# Designing a minibinder against a Gilvimarinus DUF6586 protein

An asparagine on a target helix offers an amide that can both donate and accept hydrogen bonds. Around it, the site on this DUF6586 family protein from Gilvimarinus includes arginines, small nonpolar patches and the N-terminal loop.

Target sequence: MASLTAQVNRRLASARVILTELAAVPERPPFAEQALLEAGLFHLRCGYTHYLRELCAYYGVKYVAAINTEAEARKALELLDKQPAELAELRQLAERPDSWVSQVVAGYRSCWVSDSAVAAPEIVAGAAPNNLIPTQRLDDVVQVQLTRSSLAEWLDEAQTLIMRHRQSSTEC

Starting binder: NTGLYSEEVYQQYVKDALQFYEQYEEAVEEGDEEKADYARADFEDDAEIALAGGPNPELEEILEKLQ

In silico complex, binder last:
Amino acid sequence: MASLTAQVNRRLASARVILTELAAVPERPPFAEQALLEAGLFHLRCGYTHYLRELCAYYGVKYVAAINTEAEARKALELLDKQPAELAELRQLAERPDSWVSQVVAGYRSCWVSDSAVAAPEIVAGAAPNNLIPTQRLDDVVQVQLTRSSLAEWLDEAQTLIMRHRQSSTEC
Amino acid sequence: NTGLYSEEVYQQYVKDALQFYEQYEEAVEEGDEEKADYARADFEDDAEIALAGGPNPELEEILEKLQ
Repeated sequence: MASLTAQVNRRLASARVILTELAAVPERPPFAEQALLEAGLFHLRCGYTHYLRELCAYYGVKYVAAINTEAEARKALELLDKQPAELAELRQLAERPDSWVSQVVAGYRSCWVSDSAVAAPEIVAGAAPNNLIPTQRLDDVVQVQLTRSSLAEWLDEAQTLIMRHRQSSTEC
Repeated sequence: NTGLYSEEVYQQYVKDALQFYEQYEEAVEEGDEEKADYARADFEDDAEIALAGGPNPELEEILEKLQ
């Protein structure tokens, strides 16, 4: 219903609202802090997916609802014989583990934890059921990766990149 | 400006909303009701987003006009 441009804008703005709420209260219980951080991350991740779709639609892809990844975007655009520089930039970022793209995707995946999240909490040899599984220490490791500063940095990077890409497109 | 957005981001949201309003006006002039409905919805979405960053008389006037 709403255009892809409007959907991207709403998601990025929603993530910004979460950061503003975090900033309004300097210290929260860790559970509440994590809930807000994850809500902001969710909005940012969704905004990124909608941006991939916006980019594809801009270059003529008709059915963008199945596009969730850079590889899917690339395939759809290749069928139209197009390789836009905007997507090439996003794919390069997605290939670097330390990029904001990779970190947003990894942070979002950790919210859906199954066997893949086990690799992140390699904390201790051996002792399974006691203090080594306190969700608090595992949450602390995950929370260190997803923090007010990292979420703000990722959102700023996304906003800047998308604004730059859109400005380049209108000049054409 | 409520401080929700940087000035650059705020102005981009205002610009996006006004572009959708322009698309709405073009669709109405062409008699294309479906395009007009989509463009109006897009305008209302981006106007709401922009106004969260602060008052904007032009956007507010358009929203009132469309009611």

All structures here are modelled, and every verdict on binding comes from a computed score, not a measurement. Each step makes substitutions in the incumbent, the best design so far.

## Step 1: V9->R/E48->F

Binder V9, in helix 1, rests against target Q159, while E48, in helix 2, forms a salt bridge with target R10. The result is a predicted loss. The variant cannot be placed reliably on the target, but adding positive charge and removing negative charge may suit this arginine-rich site poorly.

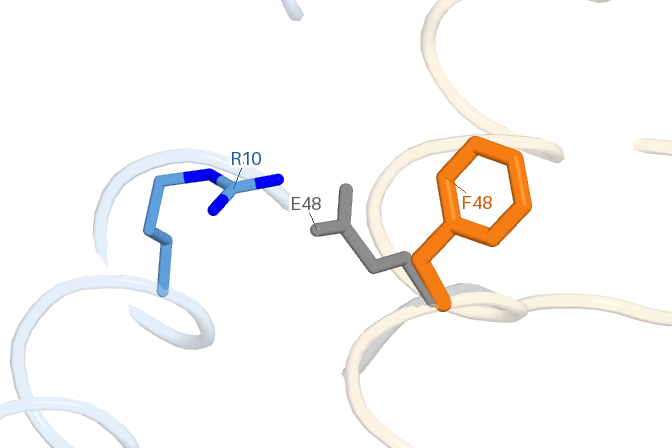
E48->F is overlaid on the incumbent's pose near target R10, with the old side chain gray, the new one orange and the target blue. Here and below, any dashes link polar atoms that lie close in one sampled model; the text goes by what most predictions agree on, which may be fewer bonds.

## Step 2: Y5->F/E8->V

Y5, in the binder's opening loop, touches target A13, and E8, in helix 1, touches target M163. The variant is inferior by the score. Its pose is uncertain, so the cost could lie with the missing hydroxyl or with valine, a poor helix former.

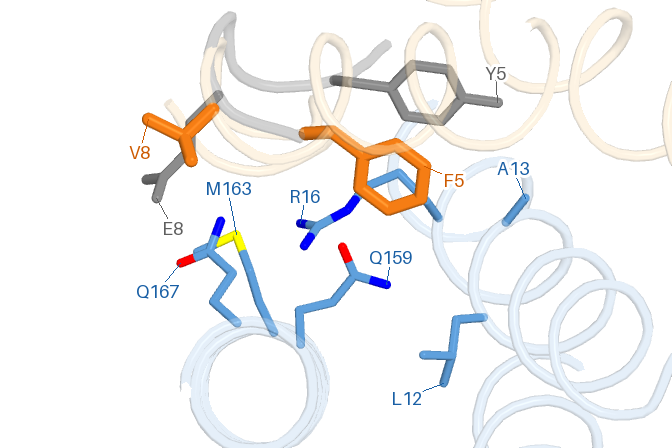
Y5->F/E8->V is shown with target residues including A13, R16, Q159 and M163.

## Step 3: D16->S/D42->E

Binder D16, in helix 1, hydrogen-bonds to target N9 and pairs with the charge of target R166. D42, in helix 2, hydrogen-bonds to the backbone and side chain of target S3. The pair is computed to be unfavorable. No dependable pose emerges; serine may be too short, or glutamate too long, to preserve those bonds.

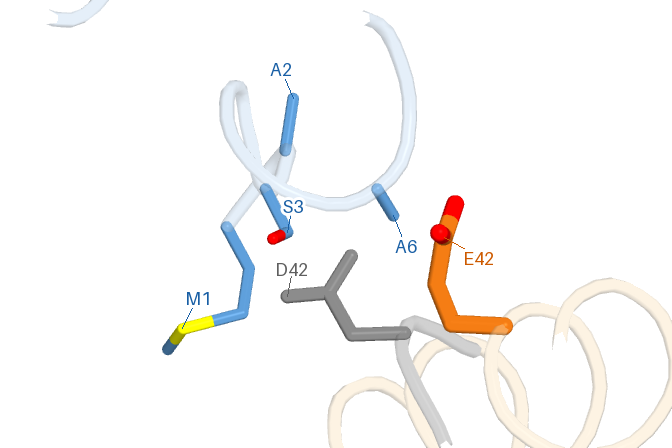
D42->E appears beside target M1, A2, S3 and A6.

## Step 4: Y13->R/D45->E

Y13, in binder helix 1, lies against target N9 and hydrogen-bonds to target Q159. D45, in helix 2, makes a salt bridge to target R10. This design is predicted to bind worse. Its contacts are unresolved, though losing the aromatic ring is a plausible cause.

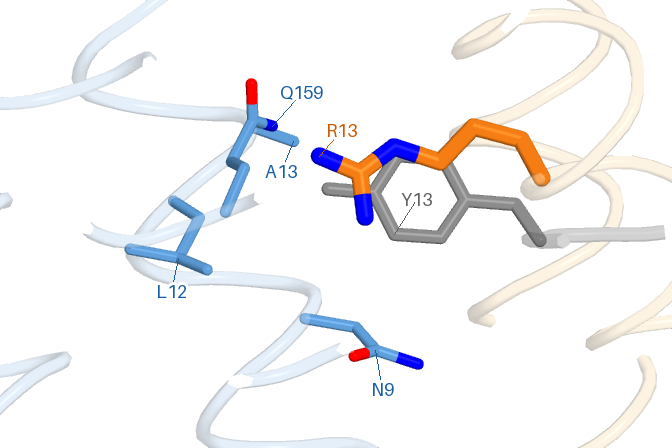
Y13->R is drawn with target N9, L12, A13 and Q159.

## Step 5: D42->L/I49->Y

Binder D42 bonds to target S3, and I49, in helix 2, leans on target N9 and R10. A predicted loss follows, without a trustworthy pose. Leucine cannot reproduce aspartate's hydrogen bonds, and tyrosine may crowd the target helix.

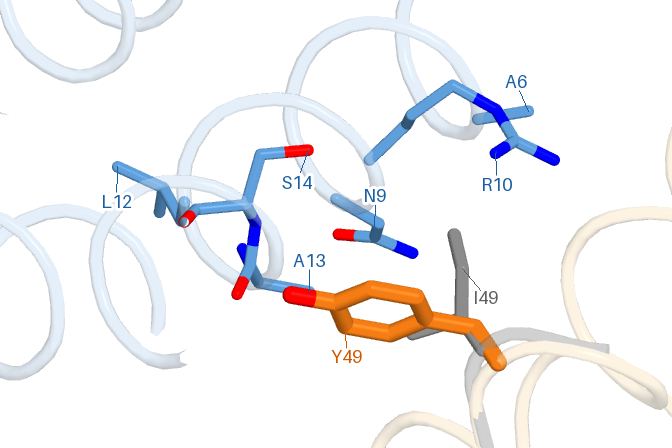
I49->Y is superimposed on the incumbent's pose near target N9, R10 and A13.

## Step 6: E8->V/E48->D

Binder E8 contacts target M163, and E48 pairs with target R10. By the score, the variant is inferior, and its placement is unclear. Valine at position 8 recurs from step 2, which casts suspicion on it without isolating it.

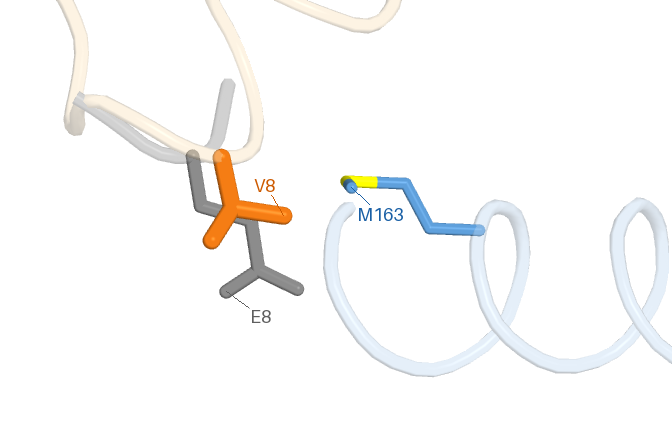
E8->V is shown next to target M163.

## Step 7: L4->M/D46->F

The binder's loop residue L4 nestles against target R16 and V17. D46, in helix 2, touches target A6 and hydrogen-bonds to target N9. These substitutions are computed to be unfavorable. The model settles on no clear pose, but a bulky nonpolar ring seems a poor partner for the target's amide.

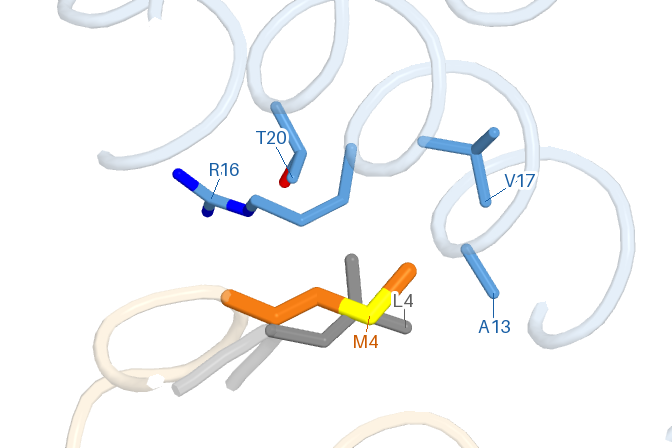
L4->M appears with target A13, R16, V17 and T20.

## Step 8: D42->H/D46->S

These binder aspartates hydrogen-bond to target S3 and N9, respectively. Binding is predicted to worsen. New contacts cannot be assigned; since both replacements are polar, polarity alone is probably insufficient at one or both positions.

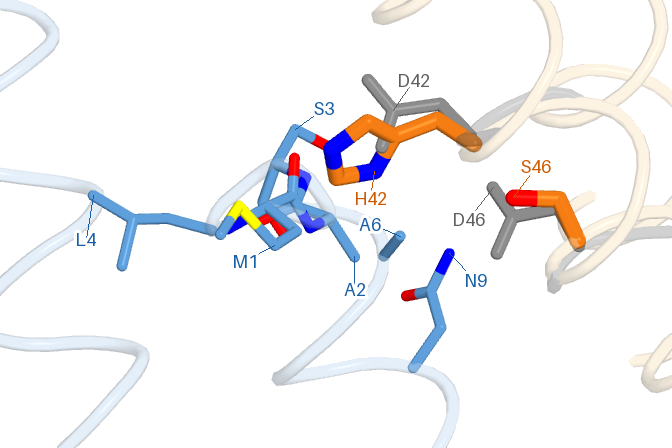
D42->H/D46->S is laid onto the incumbent's pose near target S3, A6 and N9.

## Step 9: Y5->Q/D42->Y

Binder Y5 covers target A13, while D42 engages target S3. The outcome is a predicted loss with uncertain geometry. Glutamine may cover alanine less well, and tyrosine may be too large beside the target's loop.

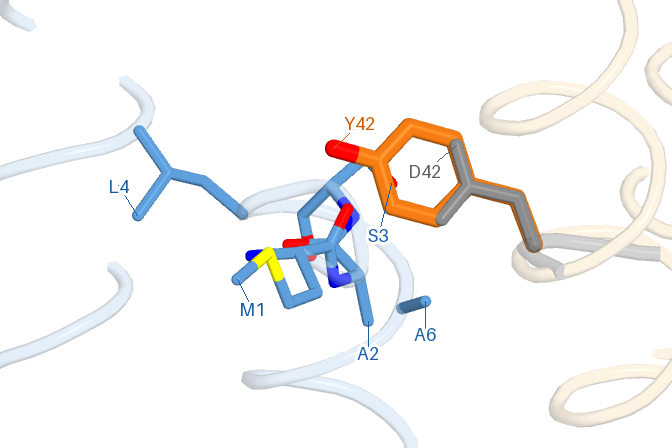
D42->Y is overlaid on the incumbent's pose beside target M1, A2 and S3.

## Step 10: L4->F/F20->S

Binder L4 meets target R16 and V17, and F20, in helix 1, meets target S3 and T5. The design is inferior by the score. Without a reliable pose, serine's loss of nonpolar surface is only a candidate explanation.

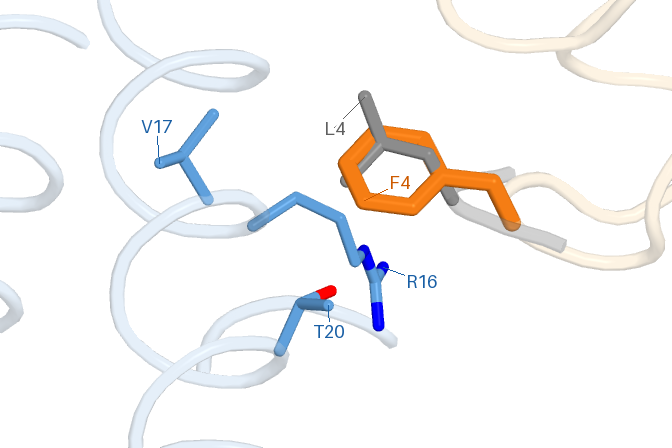
L4->F is drawn with target R16, V17 and T20.

## Step 11: F20->I/D46->N

The incumbent is still the starting design, whose F20 contacts target S3 and T5 and whose D46 contacts target A6 and N9. Predicted binding is essentially unchanged, so the incumbent stays. Binder I20 makes no persistent contact, and N46 touches target A6 but loses the hydrogen bond to N9. Neither original side chain appears indispensable.

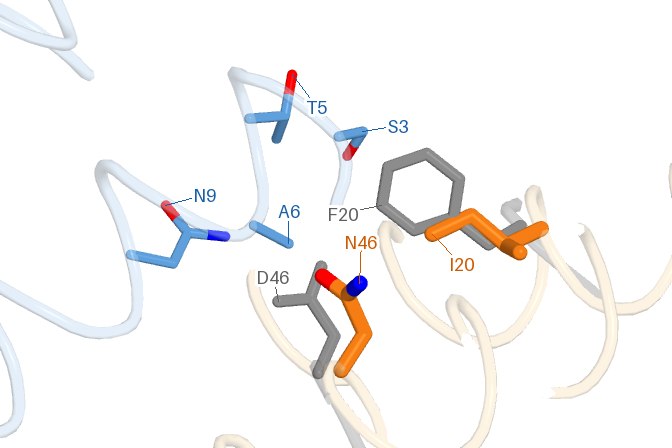
F20->I/D46->N is shown with target S3, T5, A6 and N9.

## Step 12: A41->E/D46->Q

A41, in binder helix 2, has no lasting target contact, whereas D46 touches target A6 and bonds to target N9. The result is a large predicted gain, and both substitutions are carried forward.

Binder Q46 both hydrogen-bonds to target N9 and lies against it. E41 finds no stable partner, and binder D16 loses its salt bridge to target R166. Glutamine's longer reach may present a polar group to N9 better than aspartate, asparagine or serine can, while phenylalanine offers none. E41 could also contribute, perhaps through its charge, so the credit cannot be divided.

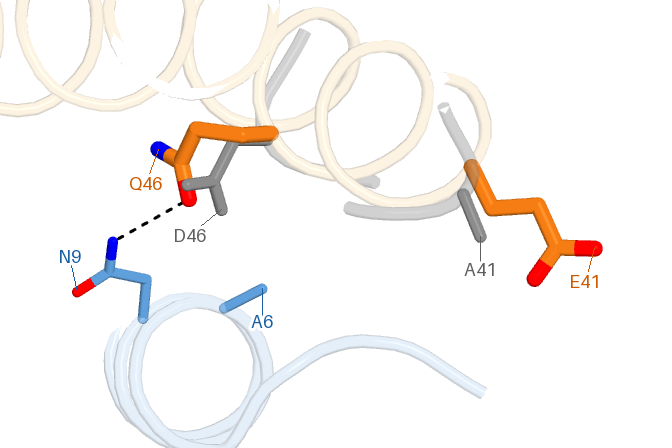
A41->E/D46->Q appears with target A6 and N9.

## Step 13: D42->L/I49->E

In the new incumbent, D42 bonds to the backbone of target S3, and I49 sits against target N9 and R10. The variant is predicted to bind far worse and has no dependable pose. A hydrogen-bonding position turns nonpolar while a packing position turns charged, and either mismatch could be responsible.

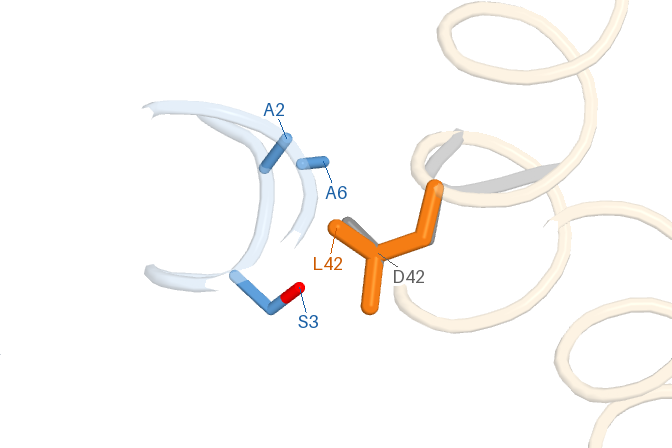
D42->L is superimposed on the incumbent's pose near target A2, S3 and A6.

## Step 14: F20->M/E48->K

Binder F20 now touches target T5 and A6, and E48 forms its salt bridge with target R10. This design is superior by the score and becomes the incumbent.

Binder M20 keeps the contact with target T5, while K48 holds no steady contact. Flexible methionine may fit here better than a rigid ring, branched isoleucine or small serine, but the contacts alone do not explain the gain. The salt bridge from position 48 appears dispensable.

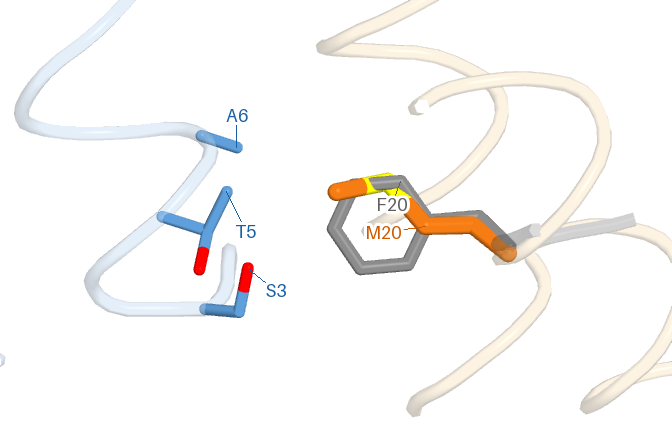
F20->M is drawn beside target S3, T5 and A6.

## Step 15: E8->L/D42->W

Binder E8 lies along target M163, and D42 hydrogen-bonds to target S3. The pair is computed to be strongly unfavorable. Its placement is unresolved, but tryptophan, like the other replacements at position 42, probably cannot match the geometry of a short carboxylate.

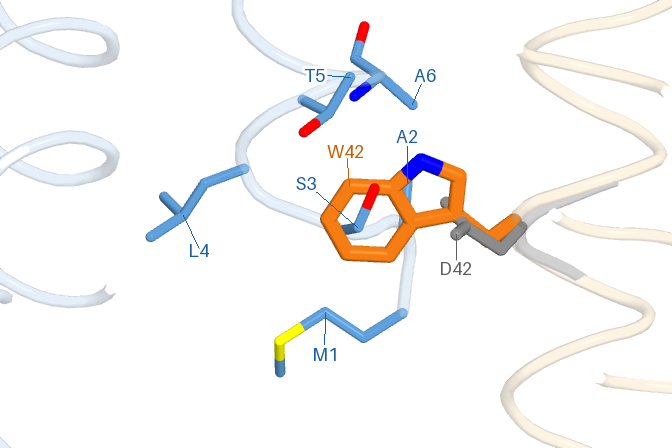
D42->W is laid onto the incumbent's pose near target A2, S3 and A6.

## Step 16: T2->N/D45->E

The binder's loop residue T2 has no regular target contact, while D45 touches target A2 and pairs with target R10. A predicted gain results, and both substitutions are kept.

Binder N2 likewise finds no partner, and E45 retains the same ones, so the contacts leave the gain unexplained. Glutamate may reach the arginine more comfortably or stabilize the helix. Its presence here hints that Y13->R caused the loss in step 4, although the backgrounds differ.

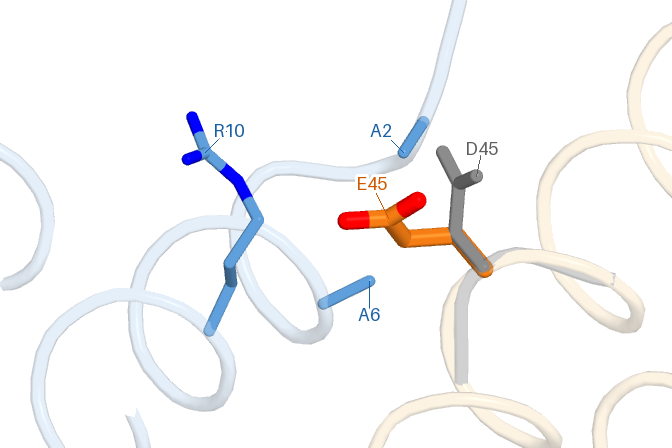
D45->E is shown with target A2, A6 and R10.

## The resulting design: T2->N/F20->M/A41->E/D45->E/D46->Q/E48->K

Best design overall: NNGLYSEEVYQQYVKDALQMYEQYEEAVEEGDEEKADYAREDFEEQAKIALAGGPNPELEEILEKLQ

It is predicted to bind far better than the start, and its interface is modelled with confidence. In this complex, binder E41 hydrogen-bonds to the backbone of target M1.

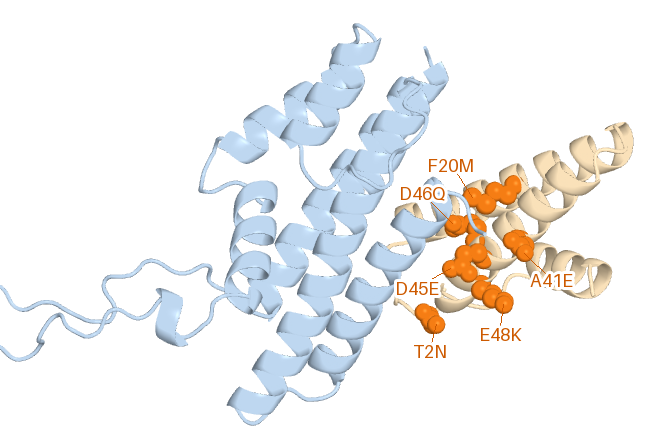
The whole final complex shows the target in pale blue, the binder in pale orange and the substituted side chains as orange spheres.

## What this target wants from a binder

The predictions favor surrounding target N9 with hydrogen bonds from binder D16 and Q46 and packing from Y13 and I49, with Y13 also bonding to target Q159. They favor acids along helix 2: aspartate at 42 for target S3, glutamate at 45 for target R10, and possibly glutamate at 41 for target M1.

Around this center, the favored design supplies nonpolar surface: L4 against target R16 and V17, Y5 against target A13, V9 against target Q159 and M20 against target T5. The long side chains of binder E8 and Q12 lie against target M163, and position 48 need not be acidic.

The predictions argue most consistently against replacing binder D42, since every such variant fares worse. Valine or leucine at 8, arginine at 9 or 13, phenylalanine or serine at 46, and tyrosine or glutamate at 49 also accompany predicted losses. Because the substitutions all come in pairs, each single-position preference remains an inference.